Fitting a minibinder to a DUF4232 domain

A site that mixes exposed strand backbone, aliphatic side chains and charged groups poses a problem of compensation: every polar group that a binder strips of water needs a new partner, while the nonpolar surface beside it needs a close fit. The DUF4232 domain-containing protein from Actinokineospora presented such a site to a 92-residue minibinder.

Target sequence: MWGTLFSAVALAAGLVSPAQADVVNQCTGQHLTGEIRNVEPGAGQRWATLRVRNASTAACLLNGYGTLQLTNQSGRPNPTNAVRIAPGRVRILLAPGAVADKTLHWGVIPGPGEPDQCQPPSTALKVTPPGSRTAVTVVFPFGSVCQGGRIEHSAFHTP

Starting binder sequence: NNNAKNATFSFTDEQIEEGRELFAEFMAANGGDREGAIRSMARFLRSQGFEVEEIALLIFAALQPPDDSEVDSEEAIADLRKIYKLVKKTLQ

Backbone model:
């Protein structure tokens, strides 16, 4: 029995998706879009999900953590200390239009020796996929990341 | 009927290690013939319900040495493409 999403046969024809996703490359920032969602506040802590979507027409490999850079409203980097947390690496083949997630966690309480406002507020997060030379810029409307920009992140994983 | 394969395929390191063990069995059964082992493993996995893309990813990952690197070399990516073509051809 054959897949169900293109019961376009129910419309007229057994329209089978073309095999246009058979070319495999590494995911790059140019082919991904990203958003931060499901932000959960706590006492001085923030948990969120970074979701990336393969906006290209080819499947791509996404394997590991990648890198993160906080930026301010002028586009300049803020201090960033990305720290890896669970879940760890899985190897993902990300189909066109499919999504992968990453857990984010950061604090909004100044650490020892930090000013009350920590560092300049961040407005974006640059997300570089593992092995990519390019990043996707994701809106980050959550203010300053304290403790020198310490942001914990999981590896990319399926939702 | 709903034939969009918009799926994301993923394997953990534990699943990949199981794939390595399985590939070693097919290598032995094929007298050390790597392409033969790939074809035999692909047919077996297909019979177990895996899709072409899943099979290619698992075999590719199983052929890589175990490591914690998240950066695949251009040579490794080229190998994946070769494995993908071989698996597709085998299962057609």
């Amino acid at each position: 029995m054959w897949g169900t999403l293109f019961s376009a046969v129910a419309l007229a024809a057994g329209l089978v998706s073309p095999a246009q996703a058979d070319v495999v490359n590494q995911c790059t920032g140019q082919h991904l879009t990203g958003e931060i969602r499901n932000v959960e506040p706590g006492a001085g802590q923030r948990w969120a999900t970074l979701r990336v979507r393969n906006a290209s027409t080819a499947a791509c490999l996404l394997n590991g953590y990648g890198t993160l850079q906080l930026t301010n409203q002028s586009g300049r980097p803020n201090p960033t200390n990305a720290v890896r947390i669970a879940p760890g690496r899985v190897r993902i083949l990300l189909a066109p239009g499919a999504v992968a997630d990453k857990t984010l966690h950061w604090g909004v309480i100044p650490g020892p020796g930090e000013p009350d406002q920590c560092q300049p507020p961040s407005t974006a997060l640059k997300v570089t996929p593992p092995g990519s030379r390019t990043a996707v810029t994701v809106v980050f409307p959550f203010g300053s990341v304290c403790q020198g920009g310490r942001i914990e992140h999981s590896a990319f994983h399926t939702p | 009927n709903n034939n969009a394969k918009n799926a994301t395929f993923s394997f953990t390191d534990e699943q990949i290690e199981e794939g390595r063990e399985l590939f070693a069995e097919f290598m032995a059964a094929n007298g050390g013939d790597r392409e033969g082992a790939i074809r035999s493993m692909a047919r077996f996995l297909r019979s177990q319900g895996f899709e072409v893309e899943e099979i290619a990813l698992l075999i590719f990952a199983a052929l890589q040495p175990p490591d914690d690197s998240e950066v695949d070399s251009e040579e490794a990516i080229a190998d994946l493409r070769k494995i993908y073509k071989l698996v597709k051809k085998t299962l057609q």

All structures and binding outcomes described here were computational estimates, and none was measured.

In the starting model, binder strand 1 paired with the target strand running from R91 to L94. The binder loop from D67 to D72 lay against several target loops, and binder helix 4 covered target D22, V24, N25 and L61. Each mutant was made from the running best, initially the starting design, and compared with it.

The first mutant carried F9→Y in strand 1, where phenylalanine packed against target L93 and shared a backbone hydrogen bond with it. Predicted affinity decreased, and phenylalanine was retained. The mutant could not be placed reliably on the target, so no contacts explained the cost of the added hydroxyl.

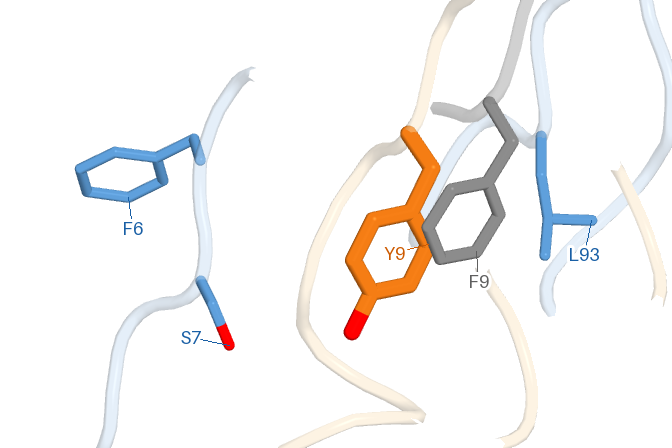
F9→Y with target F6, S7 and L93, showing the old side chain in gray, the new one in orange and target residues in blue. Only one of the repeated predictions is pictured each time, with dashes for its possible hydrogen bonds; some don't hold up in repeat predictions, and the text doesn't count them.

T8→M altered the adjacent strand position, where threonine rested against target L94. This mutant was predicted to bind worse and was set aside. Its binding mode was also uncertain, although the loss of a β-branched residue, which favors extended backbone, may have weakened the strand.

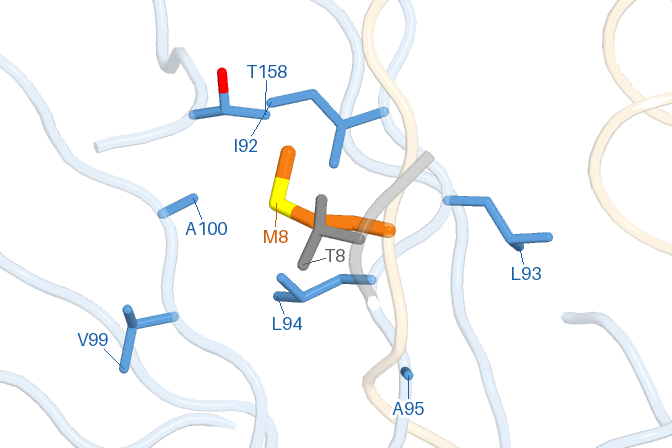
T8→M, superimposed on the earlier design's pose, with target residues including I92, L94, V99 and T158.

D72→V replaced a loop aspartate that formed a salt bridge with target R91. Predicted affinity increased greatly, and the mutant became the running best. V72 packed against target L61 and hydrogen-bonded through its backbone to target Q26. Elsewhere, binder T8 gained a hydrogen bond to the backbone of target V99, while binder E53 lost its packing against target L93. A nonpolar side chain probably suited the surface beside the leucine better than a carboxylate, whose salt bridge may not have repaid the cost of shedding water.

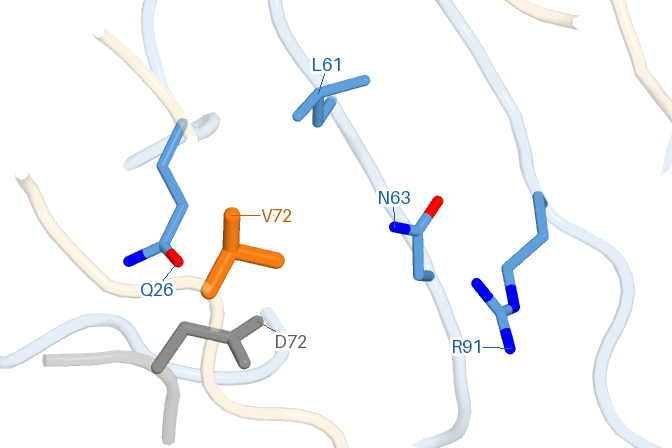
D72→V with target Q26, L61, N63 and R91.

In helix 4, I77→M exchanged an isoleucine that touched target N25, Q26 and L61 for a longer, unbranched side chain. The mutation was predicted to be neutral and was not adopted. Methionine reached target V24 in place of Q26 and kept the other partners, suggesting an even trade of packing.

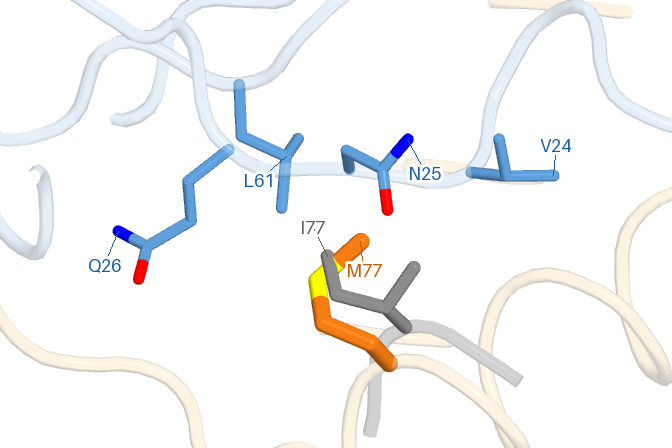
I77→M with target V24, N25, Q26 and L61.

The next mutant combined E14→I + E25→H + E53→Q + D68→R. In helix 1, E14 packed against and hydrogen-bonded to target T4, and E25 touched target W2. E53 in helix 3 only grazed target S17, P18, A21 and L93, as loop residue D68 did target R89. The combination was predicted to be strongly deleterious and was discarded. No dependable complex emerged. Removing so much negative charge and placing an arginine near target R89 may have been unfavorable, but no single mutation could be blamed.

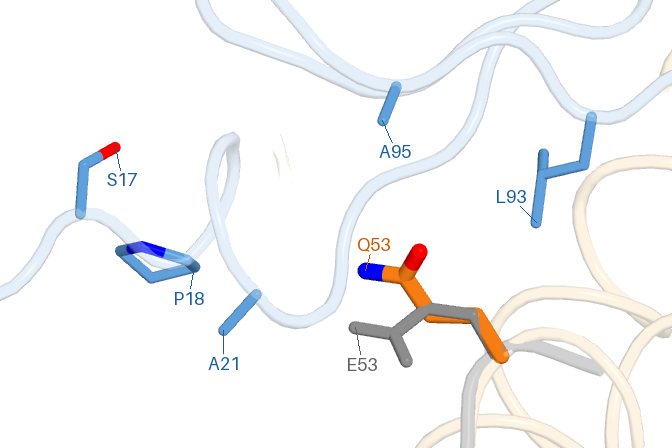
E53→Q, one of the combined mutations, with target S17, P18, A21, L93 and A95.

E70→P changed a loop glutamate that lay against target G64, Y65 and P130, hydrogen-bonded to the backbone of target Y65 and G66, and formed a salt bridge with target R84. Predicted affinity decreased sharply, so glutamate stayed. The mutant's position on the target was unresolved. Proline could supply neither the charge nor the side-chain hydrogen bonds, and its ring may also have distorted the loop.

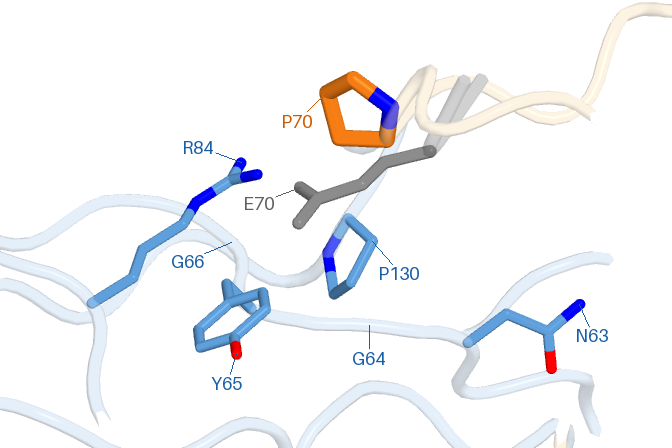
E70→P with target residues including G64, Y65, G66, R84 and P130.

One position along, V71→S replaced a valine that by then only brushed target Q26 and G131. Predicted affinity was essentially unchanged, and the running best stood. Serine made the same marginal contacts, while binder S10 gained packing against target V90. The position was probably too peripheral for this change in polarity to matter.

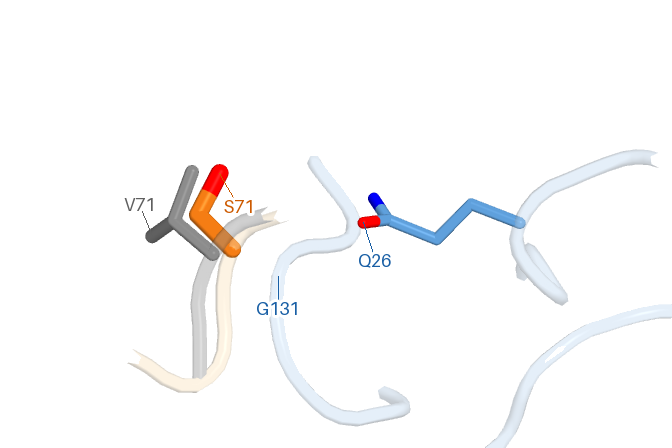
V71→S with target Q26 and G131.

A7→G removed a methyl group just before strand 1, where alanine made a backbone-to-backbone hydrogen bond with target A95. The mutation was expected to enhance affinity and was carried forward. Glycine preserved that bond, binder V72 gained packing against target Q26, and binder E14 lost packing against target T4. The local contacts did not explain the gain, though a more flexible backbone may have eased entry into the strand.

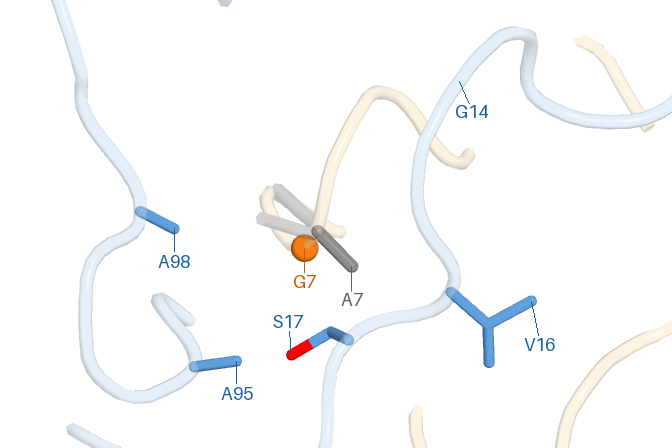
A7→G with target G14, V16, S17, A95 and A98.

T8→F put an aromatic ring where threonine now touched target L94, T158 and P159 and hydrogen-bonded to the backbone of target V99. The mutant was predicted to bind far worse and was dropped. Phenylalanine contacted target L15, T158 and P159, but lost both the hydrogen bond and the packing against target L94. Binder L57, Y84 and K85 also lost packing against target L93, V24 and D22, respectively. Together with the methionine result, this suggested that the position suited a small, β-branched side chain with a hydroxyl.

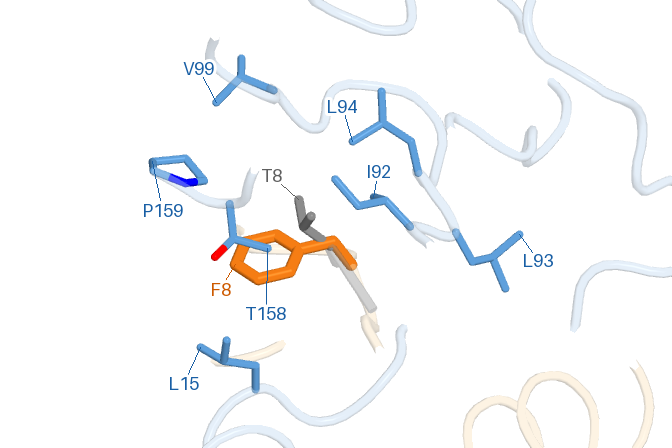
T8→F with target residues including L15, L94, V99, T158 and P159.

L80→M altered a helix 4 leucine that sat against target V24 and L61. Predicted affinity increased, making this the running best. Methionine kept target V24 and reached target L93 instead of L61, while binder F60 picked up target L61 and binder K5 packed against target P159. The flexible side chain probably fitted better across this nonpolar patch.

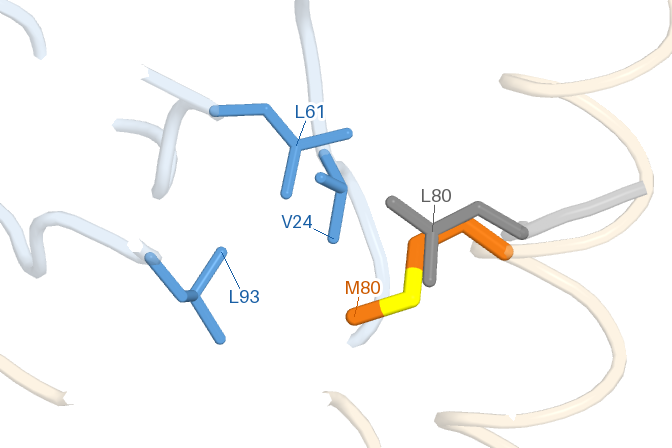
L80→M with target V24, L61 and L93.

In helix 3, E53→L replaced a glutamate in only glancing contact with target L93. The change was predicted to be neutral and was not kept. Leucine packed against target A59 and L93, and binder V72 recovered a backbone hydrogen bond to target Q26 that had lapsed. However, binder F9 lost its packing against target L93, and binder K5 lost a hydrogen bond to the backbone of target P159. Gains and losses may have cancelled.

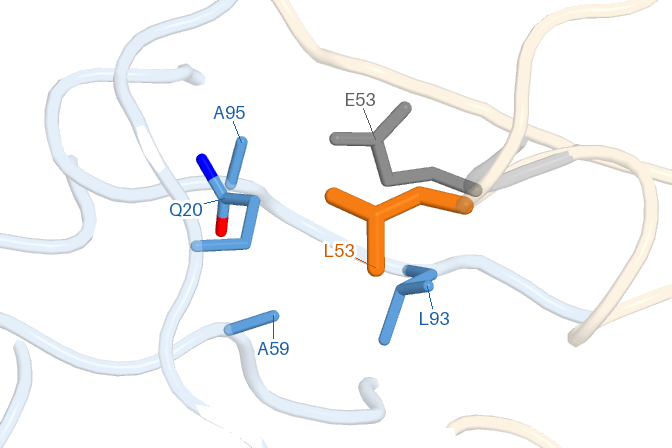
E53→L, with the old binder superimposed on the new pose, near target Q20, A59, L93 and A95.

E70→Q substituted an amide for the carboxylate that engaged target R84 and the backbone of target Y65 and G66. It was expected to reduce affinity greatly and was rejected. Glutamine preserved the hydrogen bonds and the packing against target G64, Y65 and P130, losing only the salt bridge. Since proline also lacked it, the charge pairing with target R84 was the likeliest requirement.

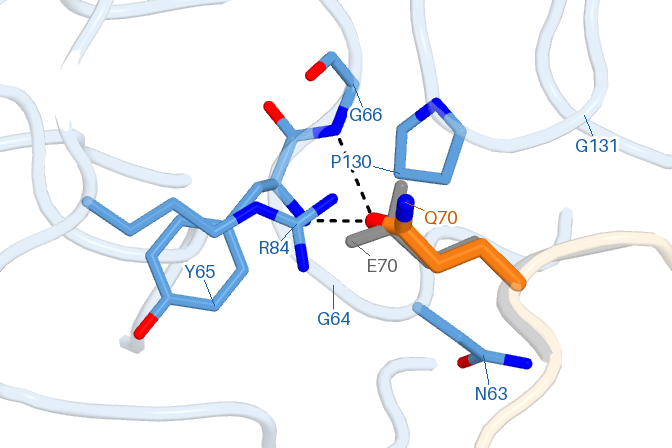
E70→Q, with the old binder superimposed on the new pose, near target residues including Y65, G66, R84 and P130.

In the same loop, D67→Y changed an aspartate whose backbone hydrogen-bonded to target R89. A large decrease in predicted affinity followed, and aspartate was retained. Tyrosine found no consistent partner on the target. The backbone bond from binder S69 to target R89 also disappeared, as did the salt bridge between binder D13 and target R91. Aspartate may have helped shape the loop, or supplied favorable charge near the arginines.

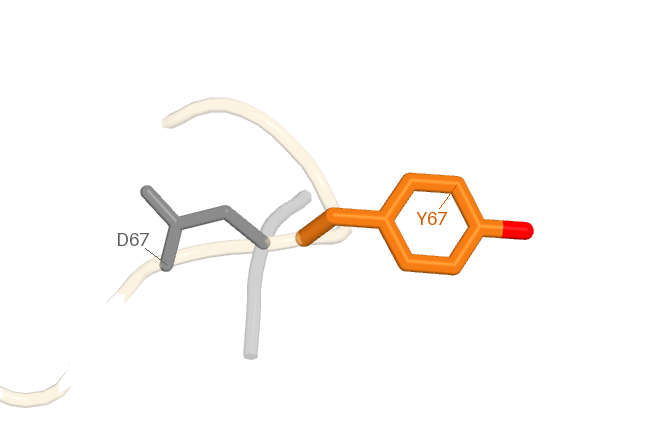
D67→Y, with the old binder superimposed on the new pose and no target residue near enough to draw.

Another mutant combined F9→Y + E53→L + I77→M + Y84→L. Beforehand, F9 packed against and shared a backbone bond with target L93, which E53 only skimmed. In helix 4, I77 touched target Q26, and Y84 touched target D22 and V24. The combination was predicted to be beneficial, and all four mutations entered the running best.

Y9 kept only the backbone bond, while L53 covered target A59, L93 and A95. M77 spanned target V24, N25, Q26 and L61, and L84 retained target V24. Binder V72 regained its bond to target Q26, whereas binder K5 and K85 lost contacts with target P159 and D22, respectively. Broader nonpolar packing may have accounted for the gain, but credit could not be assigned. On earlier backgrounds, F9→Y alone had been predicted to be deleterious and E53→L and I77→M neutral, and Y84→L was never tested alone.

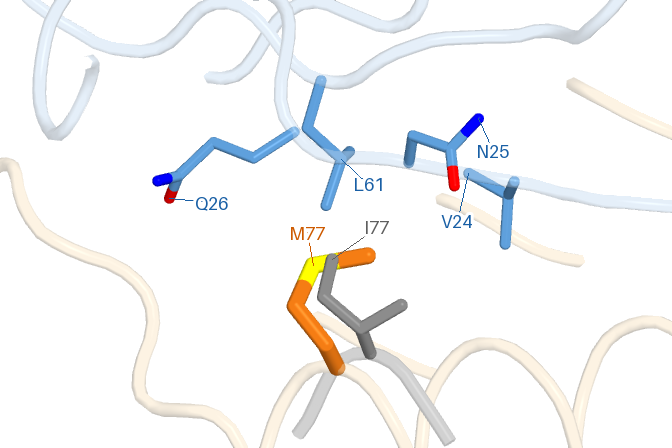
I77→M, one of the combined mutations, with target V24, N25, Q26 and L61.

E21→R reversed the charge of a helix 1 residue that had no lasting contact with the target. The mutant was predicted to bind about equally well, and glutamate stayed. Arginine likewise found no partner, although binder L84 gained packing against target D22. The position probably lay too far from the interface for its charge to count.

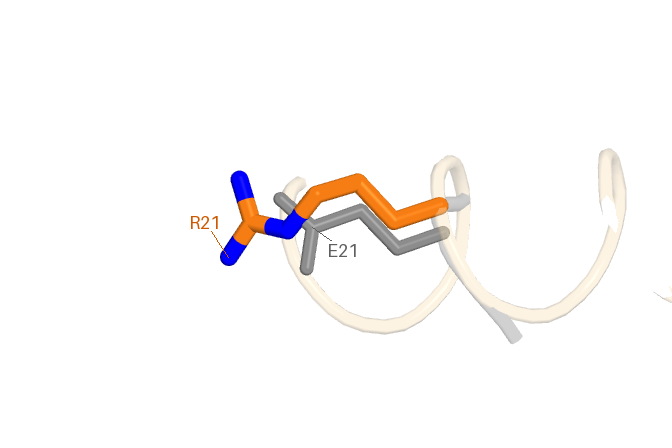
E21→R, with no target residue near enough to draw.

D13→W replaced a helix 1 aspartate that formed salt bridges with target R89 and R91. Predicted affinity decreased, and the mutation was not retained. Tryptophan made no persistent target contact. Target R91 also lost its backbone bond to binder F11 and its packing with binder I16, and binder L57 left target I92. A new backbone bond from binder E70 to target N63 apparently could not offset the lost charge pairing and loosened strand.

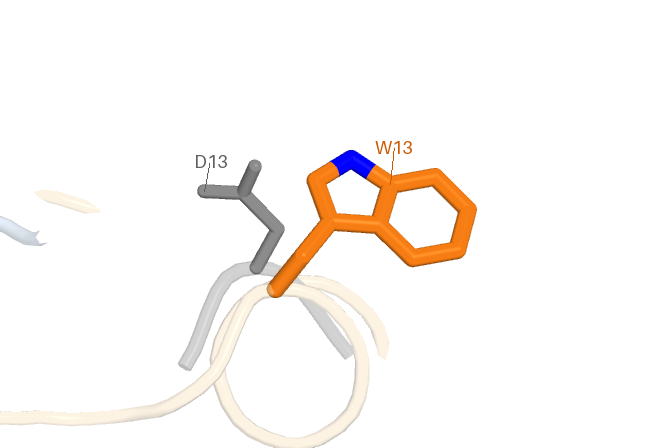
D13→W, with the old binder superimposed on the new pose and no target residue near enough to draw.

The best design overall carried A7→G + F9→Y + E53→L + D72→V + I77→M + L80→M + Y84→L. It was predicted to bind far better than the start, and its interface was modelled with confidence.

Final binder sequence: NNNAKNGTYSFTDEQIEEGRELFAEFMAANGGDREGAIRSMARFLRSQGFEVLEIALLIFAALQPPDDSEVVSEEAMADMRKILKLVKKTLQ

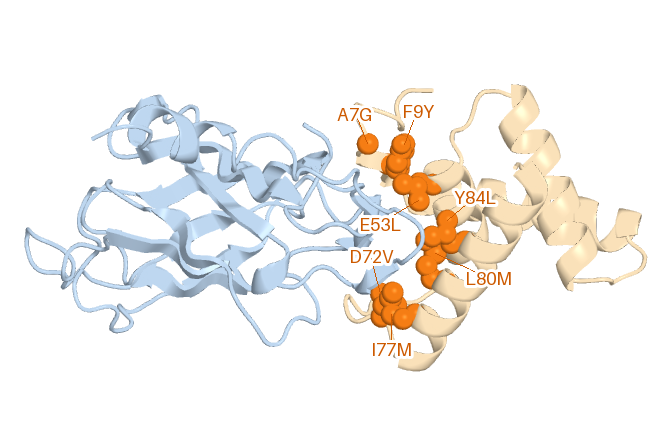
The whole final complex, with the target in pale blue, the binder in pale orange and side chains that differ from the start as orange spheres.

The predictions favored a binder whose backbone paired with target A95, L93 and R91 through positions 7, 9 and 11, with glycine at 7 and threonine at 8. They favored carboxylates at binder position 70, facing target R84, and at 13, facing target R89 and R91, along with aspartate at loop position 67. Near target V24, Q26, L61 and L93, they preferred valine at binder position 72 and methionine at 80. Leucines at 53 and 84, methionine at 77 and tyrosine at 9 were supported only as a set. The changes to avoid were bulky side chains at binder positions 8, 13 and 67, tyrosine at 9 on its own, and loss of the negative charge at 70.